# Reshaping an antibody against an OmpR/PhoB-type domain

A single histidine sat in the middle of the site, on a helix that also carried a proline and had a short, hydroxyl-rich strand nearby. The target was an OmpR/PhoB-type domain-containing protein from Actinomycetota, and the binder was an antibody Fv. All structures and binding effects described here were computed, not measured.

Target sequence: MIVGEHKKMSSTTSGLSPQEHAVYSVLETHKGRVVSRYNLVREAQLTELSDRRCDALISAIRGHLGSDRIVTVRRRGWMLTD

Starting design: VH: QVQLQQSGPELVRPGASVKMSCKASGYTSTSFNIHWVKQRPGQALEWIGMIFSSARLTTLNQKFRGKATLNVDKSSNTAYMQLSSLTSEDSAVYYCARGVIGFRYWGQGTTLTVSS VL: DIQMTQSPASLSASVGETVTITCRASENVDDNLTWYQQKQGKSPQLLVYNIYTLAEGVPSRFSGSGSGTQFSLKINSLQPEDFGGYFCQHLWSSPITFGGGTKLEVK

Predicted starting complex, target first:
């Protein structure tokens, strides 16, 4: 957990695995916009993983960020919010 | 095809800092990830951490907090790692690598020698 | 942290023999188990990912097996170019950790 309000040159210590980090980075790039499963997997370079693994990665990221930071848009995909 | 080119070998004194680079080429995505890995003879490889260029997010191995700082320059597609307060324990070959299912691409390694 | 225990640390074999290297994770890593080859003085090269999947260009004499915490890399009919170092890796959680390595030497 990062405490305080000062900024660093880069963000630190999210605790995400490499695959979780890849998914999060795609969502962050498109923050505020819905990213489809197809585009998420393609942009994160995870096309070799199953749909079930993709859902598991989203769930794990929610565990790190809090459940309200990623919105599931039914039949559309996911969106990272502030 | 992705290629990772690392900066050359470094010989430094204890207590100094060093900054090494990893330039990615052949990249077609708007984002890239770079991991840093330490290799000492007779020991297992150690993952130092990773950074994603698009989000500037860094995850560090707890063992390297305060030792390693990771950065990226998106304009040159170059990742950097700075190691501070160097001791002989920091002498190693350092690799950058890319991948999230496995490390598919590796740089050639940067040899760091910390010597009094 | 998940510890990866690799065995044996060194192994001598002749061309044409079949060898098996094992890797044990201290916790379940699901299918996030990867194998690398590293020749002396060179960068590691990806061999197998997701336990079973051969990386592009890797000969079919290599195979991975296992599940959960217990994994193996098998090399059938060793060729001269197969001698060198091998190590496993998990990518299940942070931090990523590696096995201690196996040095495969010609007998």
């Amino acid at each position: 957990m990062i405490v305080g309000e000062h900024k660093k040159m880069s963000s630190t210590t999210s605790g995400l695995s490499p695959q979780e980090h890849a998914v999060y980075s795609v969502l962050e790039t498109h923050k505020g916009r819905v990213v489809s499963r197809y585009n998420l997997v393609r942009e994160a370079q995870l096309t070799e993983l199953s749909d079930r693994r993709c859902d598991a990665l989203i769930s794990a990221i929610r565990g790190h960020l809090g459940s309200d930071r990623i919105v599931t848009v039914r039949r559309r995909g996911w969106m990272l919010t502030d | 095809q992705v290629q990772l080119q690392q900066s050359g070998p470094e010989l430094v004194r204890p207590g100094a800092s060093v900054k090494m680079s990893c330039k990615a080429s052949g990249y077609t995505s708007t984002s890239f990830n770079i991991h840093w890995v330490k290799q000492r003879p007779g020991q297992a490889l150690e993952w130092i951490g990773m950074i994603f260029s698009s989000a500037r997010l860094t995850t560090l191995n707890q063992k390297f907090r305060g030792k390693a700082t990771l950065n990226v320059d998106k304009s040159s597609n170059t990742a950097y790692m700075q190691l501070s307060s160097l001791t002989s324990e920091d002498s190693a070959v350092y690799y950058c690598a890319r991948g999230v299912i496995g490390f598919r691409y590796w740089g050639q390694g940067t040899t760091l020698t910390v010597s009094s | 942290d998940i510890q990866m225990t690799q065995s044996p640390a060194s192994l001598s074999a002749s061309v044409g023999e079949t060898v098996t290297i094992t890797c044990r994770a201290s916790e379940n890593v699901d299918d996030n188990l990867t194998w690398y080859q590293q020749k002396q003085g060179k960068s590691p090269q990806l061999l197998v990912y997701n336990i079973y999947t051969l990386a592009e260009g890797v000969p079919s004499r290599f195979s991975g097996s296992g599940s959960g915490t217990q994994f193996s890399l098998k090399i059938n009919s060793l060729q001269p170019e197969d001698f060198g170092g091998y190590f496993c890796q998990h990518l299940w959680s942070s931090p990523i950790t590696f096995g201690g390595g196996t040095k495969l030497e010609v007998k």

The prefixes H: and L: mark the binder's heavy and light chains, each numbered sequentially, and unprefixed residues belong to the target. In each round, a script made substitutions in the best design so far, called the reference. The first reference was the starting design, which could not be placed reliably on the target.

## Round 1: V to S at position H:100, N to D at position L:32

Introducing this pair lowered the binder's predicted affinity. The substitutions put a small polar side chain in CDR-H3 and a negative charge in CDR-L1. Neither design docked convincingly, so no contacts could explain the drop.

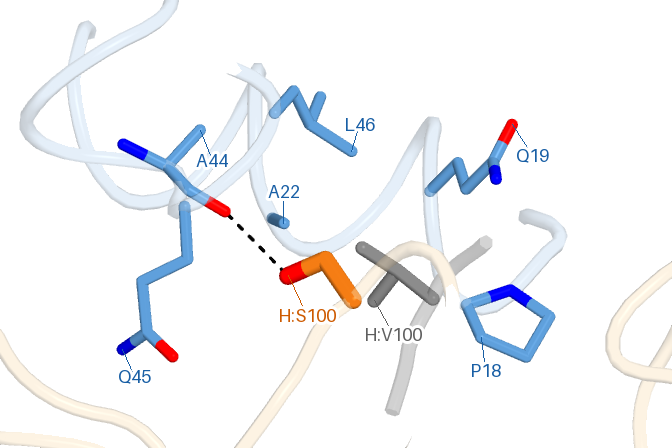
V to S at position H:100 near P18, A22 and L46, with the old side chain gray, the new one orange and the target's residues blue. Only one of the repeated predictions is pictured each time, with dashes for its possible hydrogen bonds; the description keeps to bonds found in a majority of the models.

## Round 2: S to L at position H:54, V to F at position H:100

This variant was predicted to bind better, and it became the reference. A credible pose appeared, with H:L54 in CDR-H2 resting against helix residues S25 and V26. H:F100 nestled among P18, A22, A44, Q45 and L46 and made a hydrogen bond to Q19 involving the backbone. Larger nonpolar side chains plausibly suited these largely greasy patches, though neither substitution was tested alone.

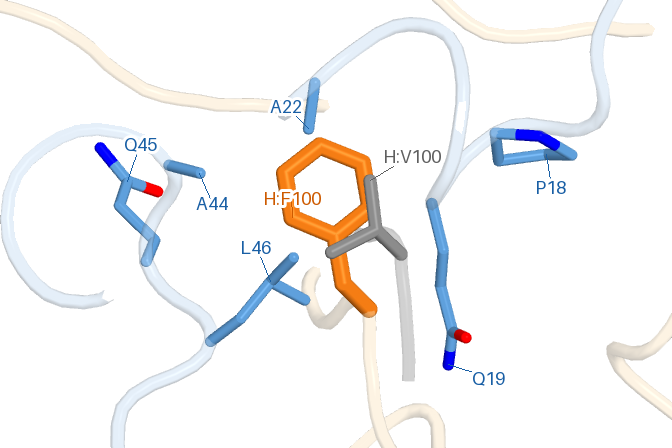
V to F at position H:100, with P18, Q19, A22, A44, Q45 and L46.

## Round 3: S to G at position H:31, L to V at H:57, F to A at H:100, D to R at L:31

The prediction here was a steep regression from the reference, with no reliable pose. H:S31 had hydrogen-bonded to Q45, H:L57 had leaned on H21, and H:F100 had filled the patch around A22. All were trimmed, probably costing too much contact. L:D31 had grazed R52, so its charge reversal may also have hurt.

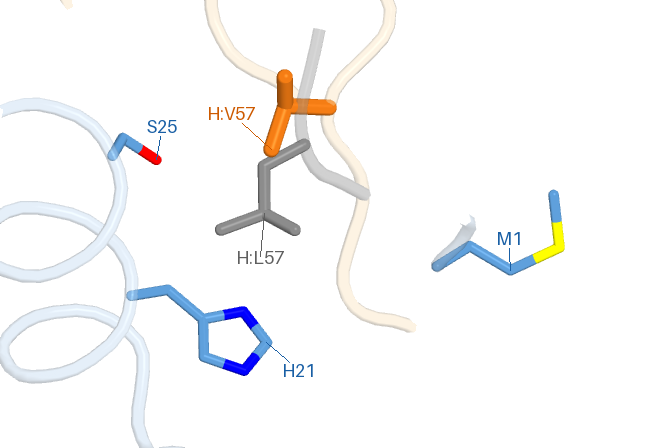
L to V at position H:57, laid onto the earlier pose beside H21 and S25.

## Round 4: R to G at position H:56, T to I at H:58, I to V at H:101, W to Y at L:92

Introducing these substitutions greatly raised predicted affinity, and all were carried forward. H:R56 and H:T58 had made no lasting contact. Now H:I58 packed against S11 and paired backbone to backbone with S11 and T13, as neighboring strands do. H:G56 only brushed S11, but its flexibility may have helped CDR-H2 settle there.

H:F52 gained H21, H:L57 shifted its packing from H21 to E28, and L:S94 reached G15. Meanwhile, the smaller H:V101 loosened its hold on L46, E48 and L49, and L:Y92 gave up the tryptophan's contact with R53. The strand pairing seemed the likeliest source of the gain.

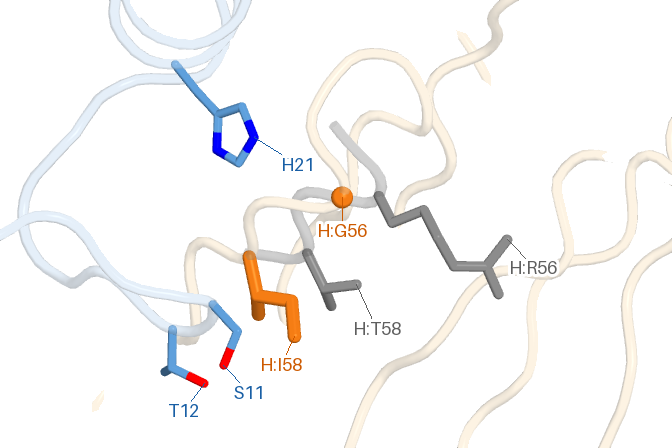
T to I at position H:58 and R to G at position H:56, near S11, T12 and H21.

## Round 5: G to A at position H:102, D to E at position L:30

This variant was expected to bind better and took over as the reference. Position H:102 made no stable contact before or after. The longer L:E30 just reached the oppositely charged R53, and H:L57 gained packing against S25. These small changes did not clearly explain the improvement.

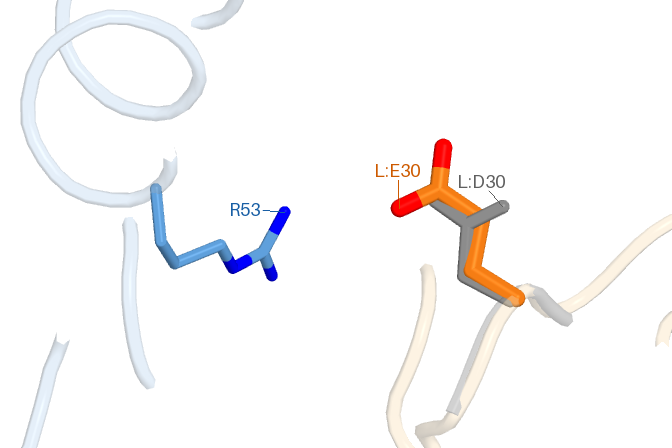
D to E at position L:30, with R53.

## Round 6: S to G at position H:29, I to P at H:58, Y to D at L:92, S to R at L:93

The computed result was a step back. H:P58 kept a hydrogen bond to T13 but lost the strand pairing and the packing on S10. Proline has no backbone NH to donate, which could explain this. H:F52 also left H21, and H:L57 left S25. H:G29 dropped a faint contact with Q45, while both CDR-L3 positions still only skimmed S17.

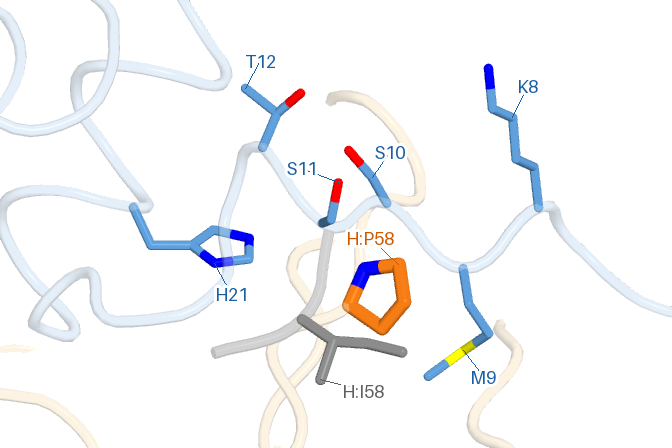
I to P at position H:58, beside S10, S11, T12 and H21.

## Round 7: F to S at position H:52, A to S at position H:55

Introducing the two serines sharply lowered predicted affinity and left no dependable pose. The H:F52 ring had spanned H21, A22, S25 and Q45, while H:A55 had sat against S25. Serine could hardly cover the surface that the ring had buried.

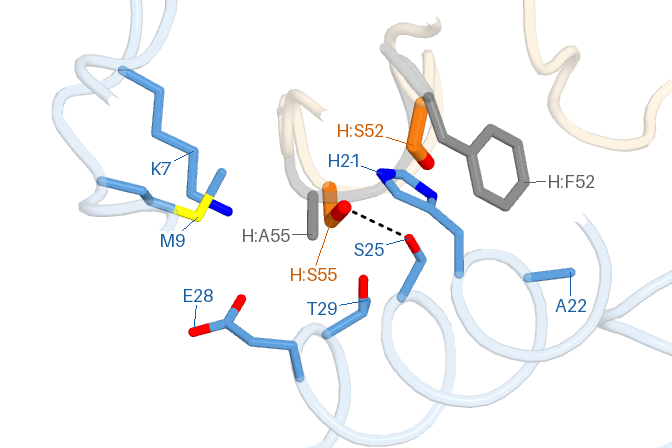
F to S at position H:52 and A to S at position H:55, near H21, A22, S25 and E28.

## Round 8: F to Y at position H:100, N to D at L:32, S to Y at L:93, S to L at L:94

This variant was modelled as far less able to bind, and its placement became uncertain. Tyrosine added a hydroxyl where H:F100 had met P18, A22, Q45 and L46, and leucine added bulk where L:S94 had lain against G15. Either might have fitted poorly. L:N32 and L:S93 had made only glancing contacts, but could not be ruled out.

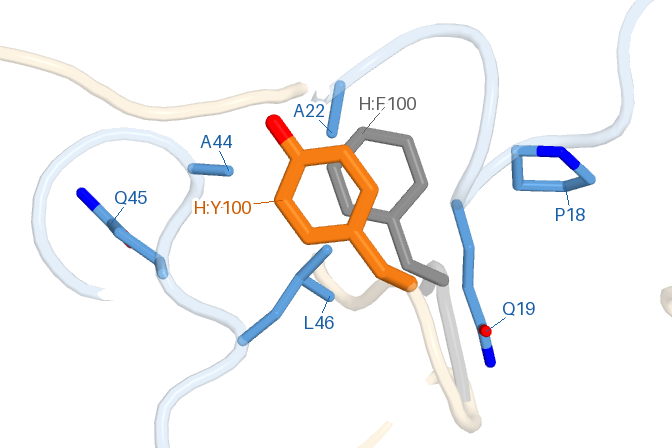
F to Y at position H:100, with P18, A22, Q45 and L46.

## Round 9: S to Q at position H:31, M to S at H:50, G to H at H:56, V to H at H:101

Predicted binding fell far below the reference, and the pose moved. H:Q31 traded a hydrogen bond with Q45 for one with E43, H:H56 grazed K7, and H:H101 gained packing on L46, E48 and L49. However, H:S50 kept only P18, whereas methionine had also covered H21. H:F52's packing and H:T59's hydrogen bond to H21 vanished too. Gains at the rim apparently could not offset losses at the center.

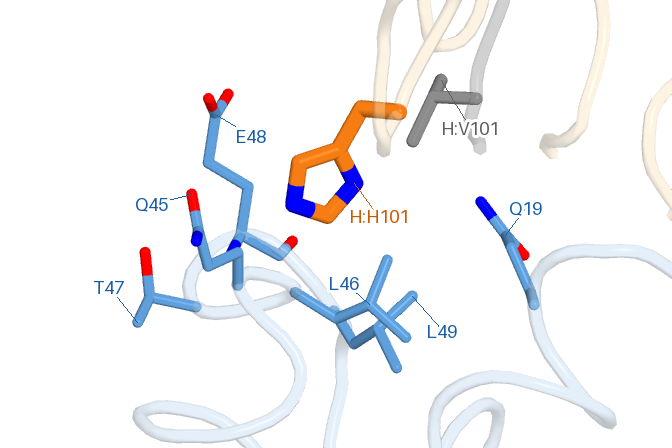
V to H at position H:101, near L46, E48 and L49.

## Round 10: F to S at position H:52, A to S at H:55, D to N at L:31, N to S at L:32

Introducing this set cut predicted affinity heavily. In a shifted pose, both heavy-chain serines hydrogen-bonded to E28, L:N31 to the E48 backbone, and L:S32 to Q19. Gone were the ring's broad packing, H:H35's contact with P18 and H:L54's with S25. The new polar bonds, which must compete with water, seemed poor compensation.

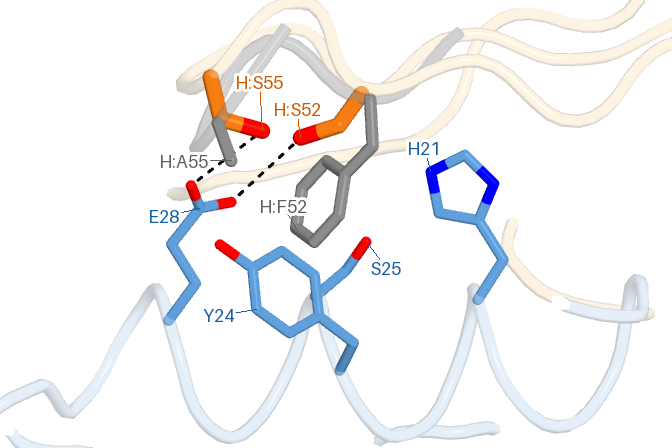
F to S at position H:52 and A to S at position H:55 near H21, S25 and E28, with the old binder laid onto the new pose.

## Round 11: F to S at position H:52, I to V at position L:96

This variant was predicted to be a much weaker binder. L:V96 still touched P18, as isoleucine had, but H:S52 retained only H21 and lost A22, S25 and Q45. H:F100 also slipped off Q45. Since the light-chain change was conservative, the missing ring was the likelier cause.

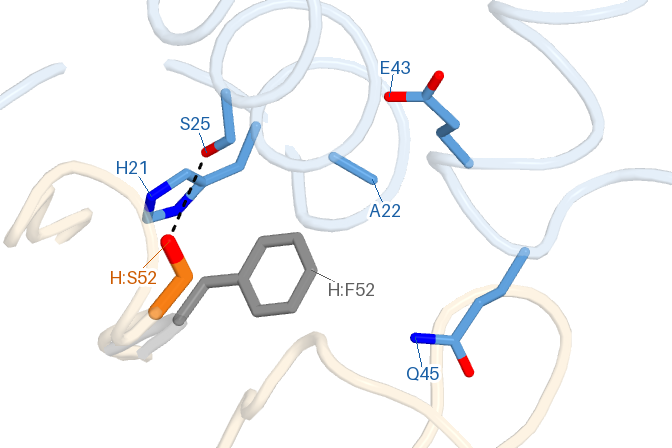
F to S at position H:52, with H21, A22, S25 and Q45.

## Round 12: L to F at position H:54, L to I at L:91, Y to L at L:92, S to R at L:93

The model showed a large regression and no trustworthy pose. Phenylalanine may have been too bulky where H:L54 had fitted against S25 and V26. The CDR-L3 residues had only brushed S17 or P18, but changing them together could have reshaped that loop.

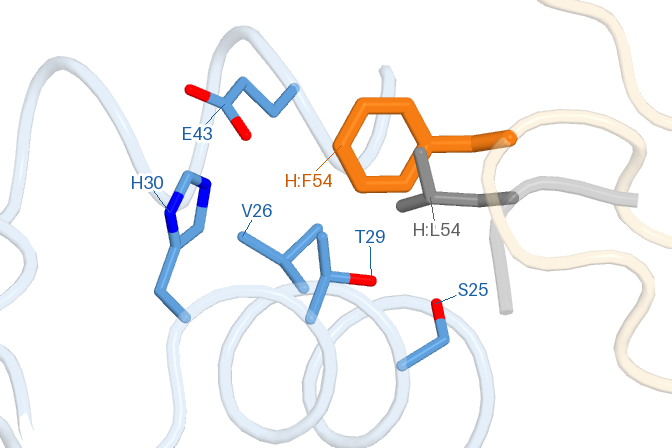
L to F at position H:54, near S25, V26 and T29.

## Round 13: F to L at position H:52, G to S at H:56, T to Q at H:59, N to L at L:32

Introducing these substitutions greatly reduced expected affinity, and the binder no longer docked convincingly. H:T59 had bridged T13 and H21 with hydrogen bonds, a geometry the longer glutamine might not match. Leucine lacked the flat face of H:F52, while H:G56 and L:N32 had been only lightly engaged. No single cause could be separated out.

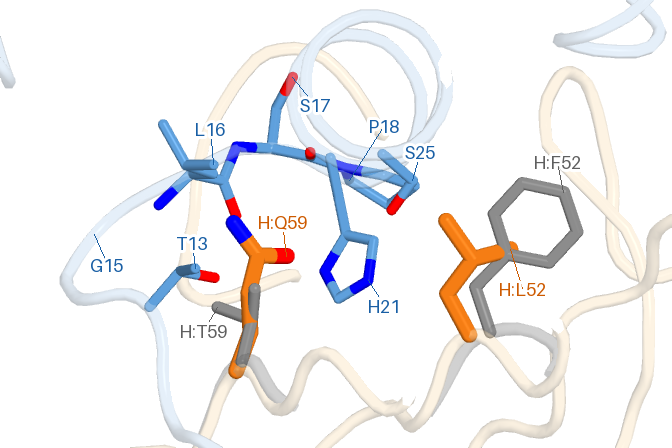
T to Q at position H:59 and F to L at position H:52, laid onto the earlier pose near T13, H21 and S25.

## Round 14: N to Y at position H:33, A to H at H:55, I to H at H:58, F to T at H:100

This variant was computed to bind far less well, in an altered pose. H:Y33 moved onto A22, A44 and Q45, H:H55 reached T29, and H:T100 made hydrogen bonds in place of the ring's packing. H:H58 lost the strand pairing, and H:F52 left H21 and A22. Disturbing several anchors at once probably outweighed the new contacts.

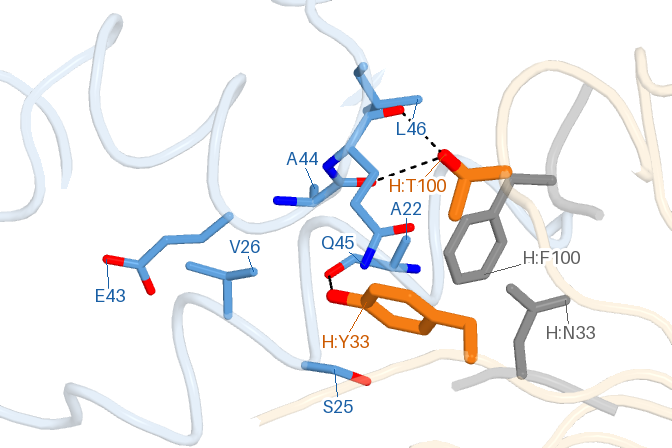
F to T at position H:100 and N to Y at position H:33, near A22, A44, Q45 and L46.

## Round 15: L to T at position H:57, N to Q at L:32, Y to S at L:92, S to L at L:93

The predicted outcome was a regression, with another shift in pose. H:L57 had stretched across S11, T13, Y24, S25 and E28, whereas threonine engaged only H21. L:Q32 gained a hydrogen bond to Q19 and L:S92 one to R53, while L:L93 grazed S17 and E20. These seemed not to replace the leucine's reach.

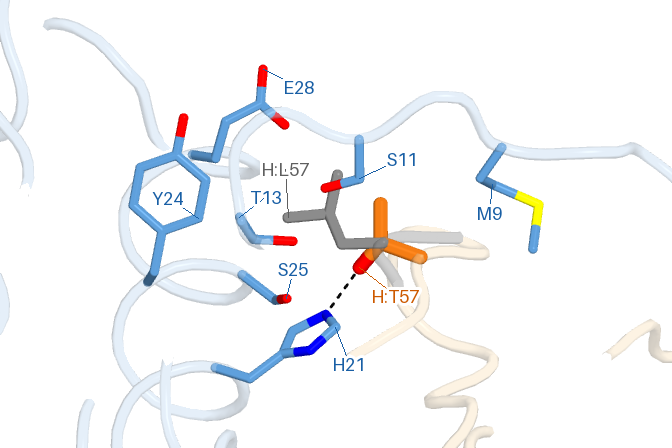
L to T at position H:57, with S11, T13, H21, Y24, S25 and E28.

## What the target asked of a binder

The best design came from round 5 and combined the substitutions of rounds 2, 4 and 5. It was predicted to bind far better than the start, with a moderately confident interface.

Final design: VH: QVQLQQSGPELVRPGASVKMSCKASGYTSTSFNIHWVKQRPGQALEWIGMIFSLAGLITLNQKFRGKATLNVDKSSNTAYMQLSSLTSEDSAVYYCARGFVAFRYWGQGTTLTVSS VL: DIQMTQSPASLSASVGETVTITCRASENVEDNLTWYQQKQGKSPQLLVYNIYTLAEGVPSRFSGSGSGTQFSLKINSLQPEDFGGYFCQHLYSSPITFGGGTKLEVK

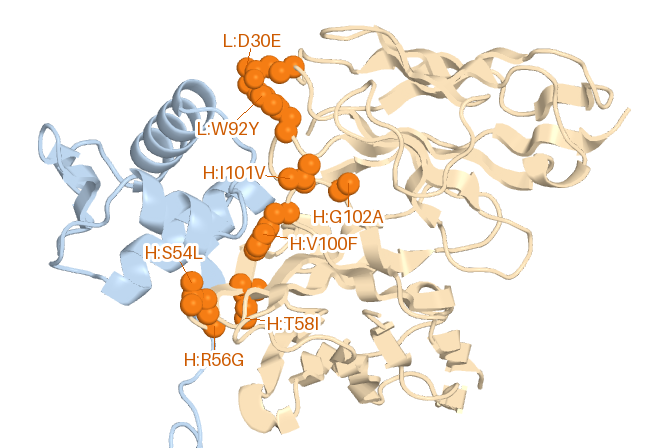
The final complex, with the target pale blue, the binder pale orange and side chains that differ from the start as orange spheres.

The predictions favored nonpolar cover for the helix running from P18 to V26. That meant phenylalanines at H:52 and H:100, leucines at H:54 and H:57, and a small alanine at H:55, with H:H35, H:M50 and L:I96 gathered around P18. They also favored backbone pairing between H:I58 and the strand at S11 and T13, with glycine nearby at H:56. Short polar side chains completed the interface: H:T59 at T13 and H21, H:S31 at Q45 and L:S94 at G15.

Since substitutions always came in groups, these preferences remained inferences. The predictions argued against replacing either phenylalanine, shortening H:L57, putting proline at H:58, or trading central packing around H21 for hydrogen bonds at the rim.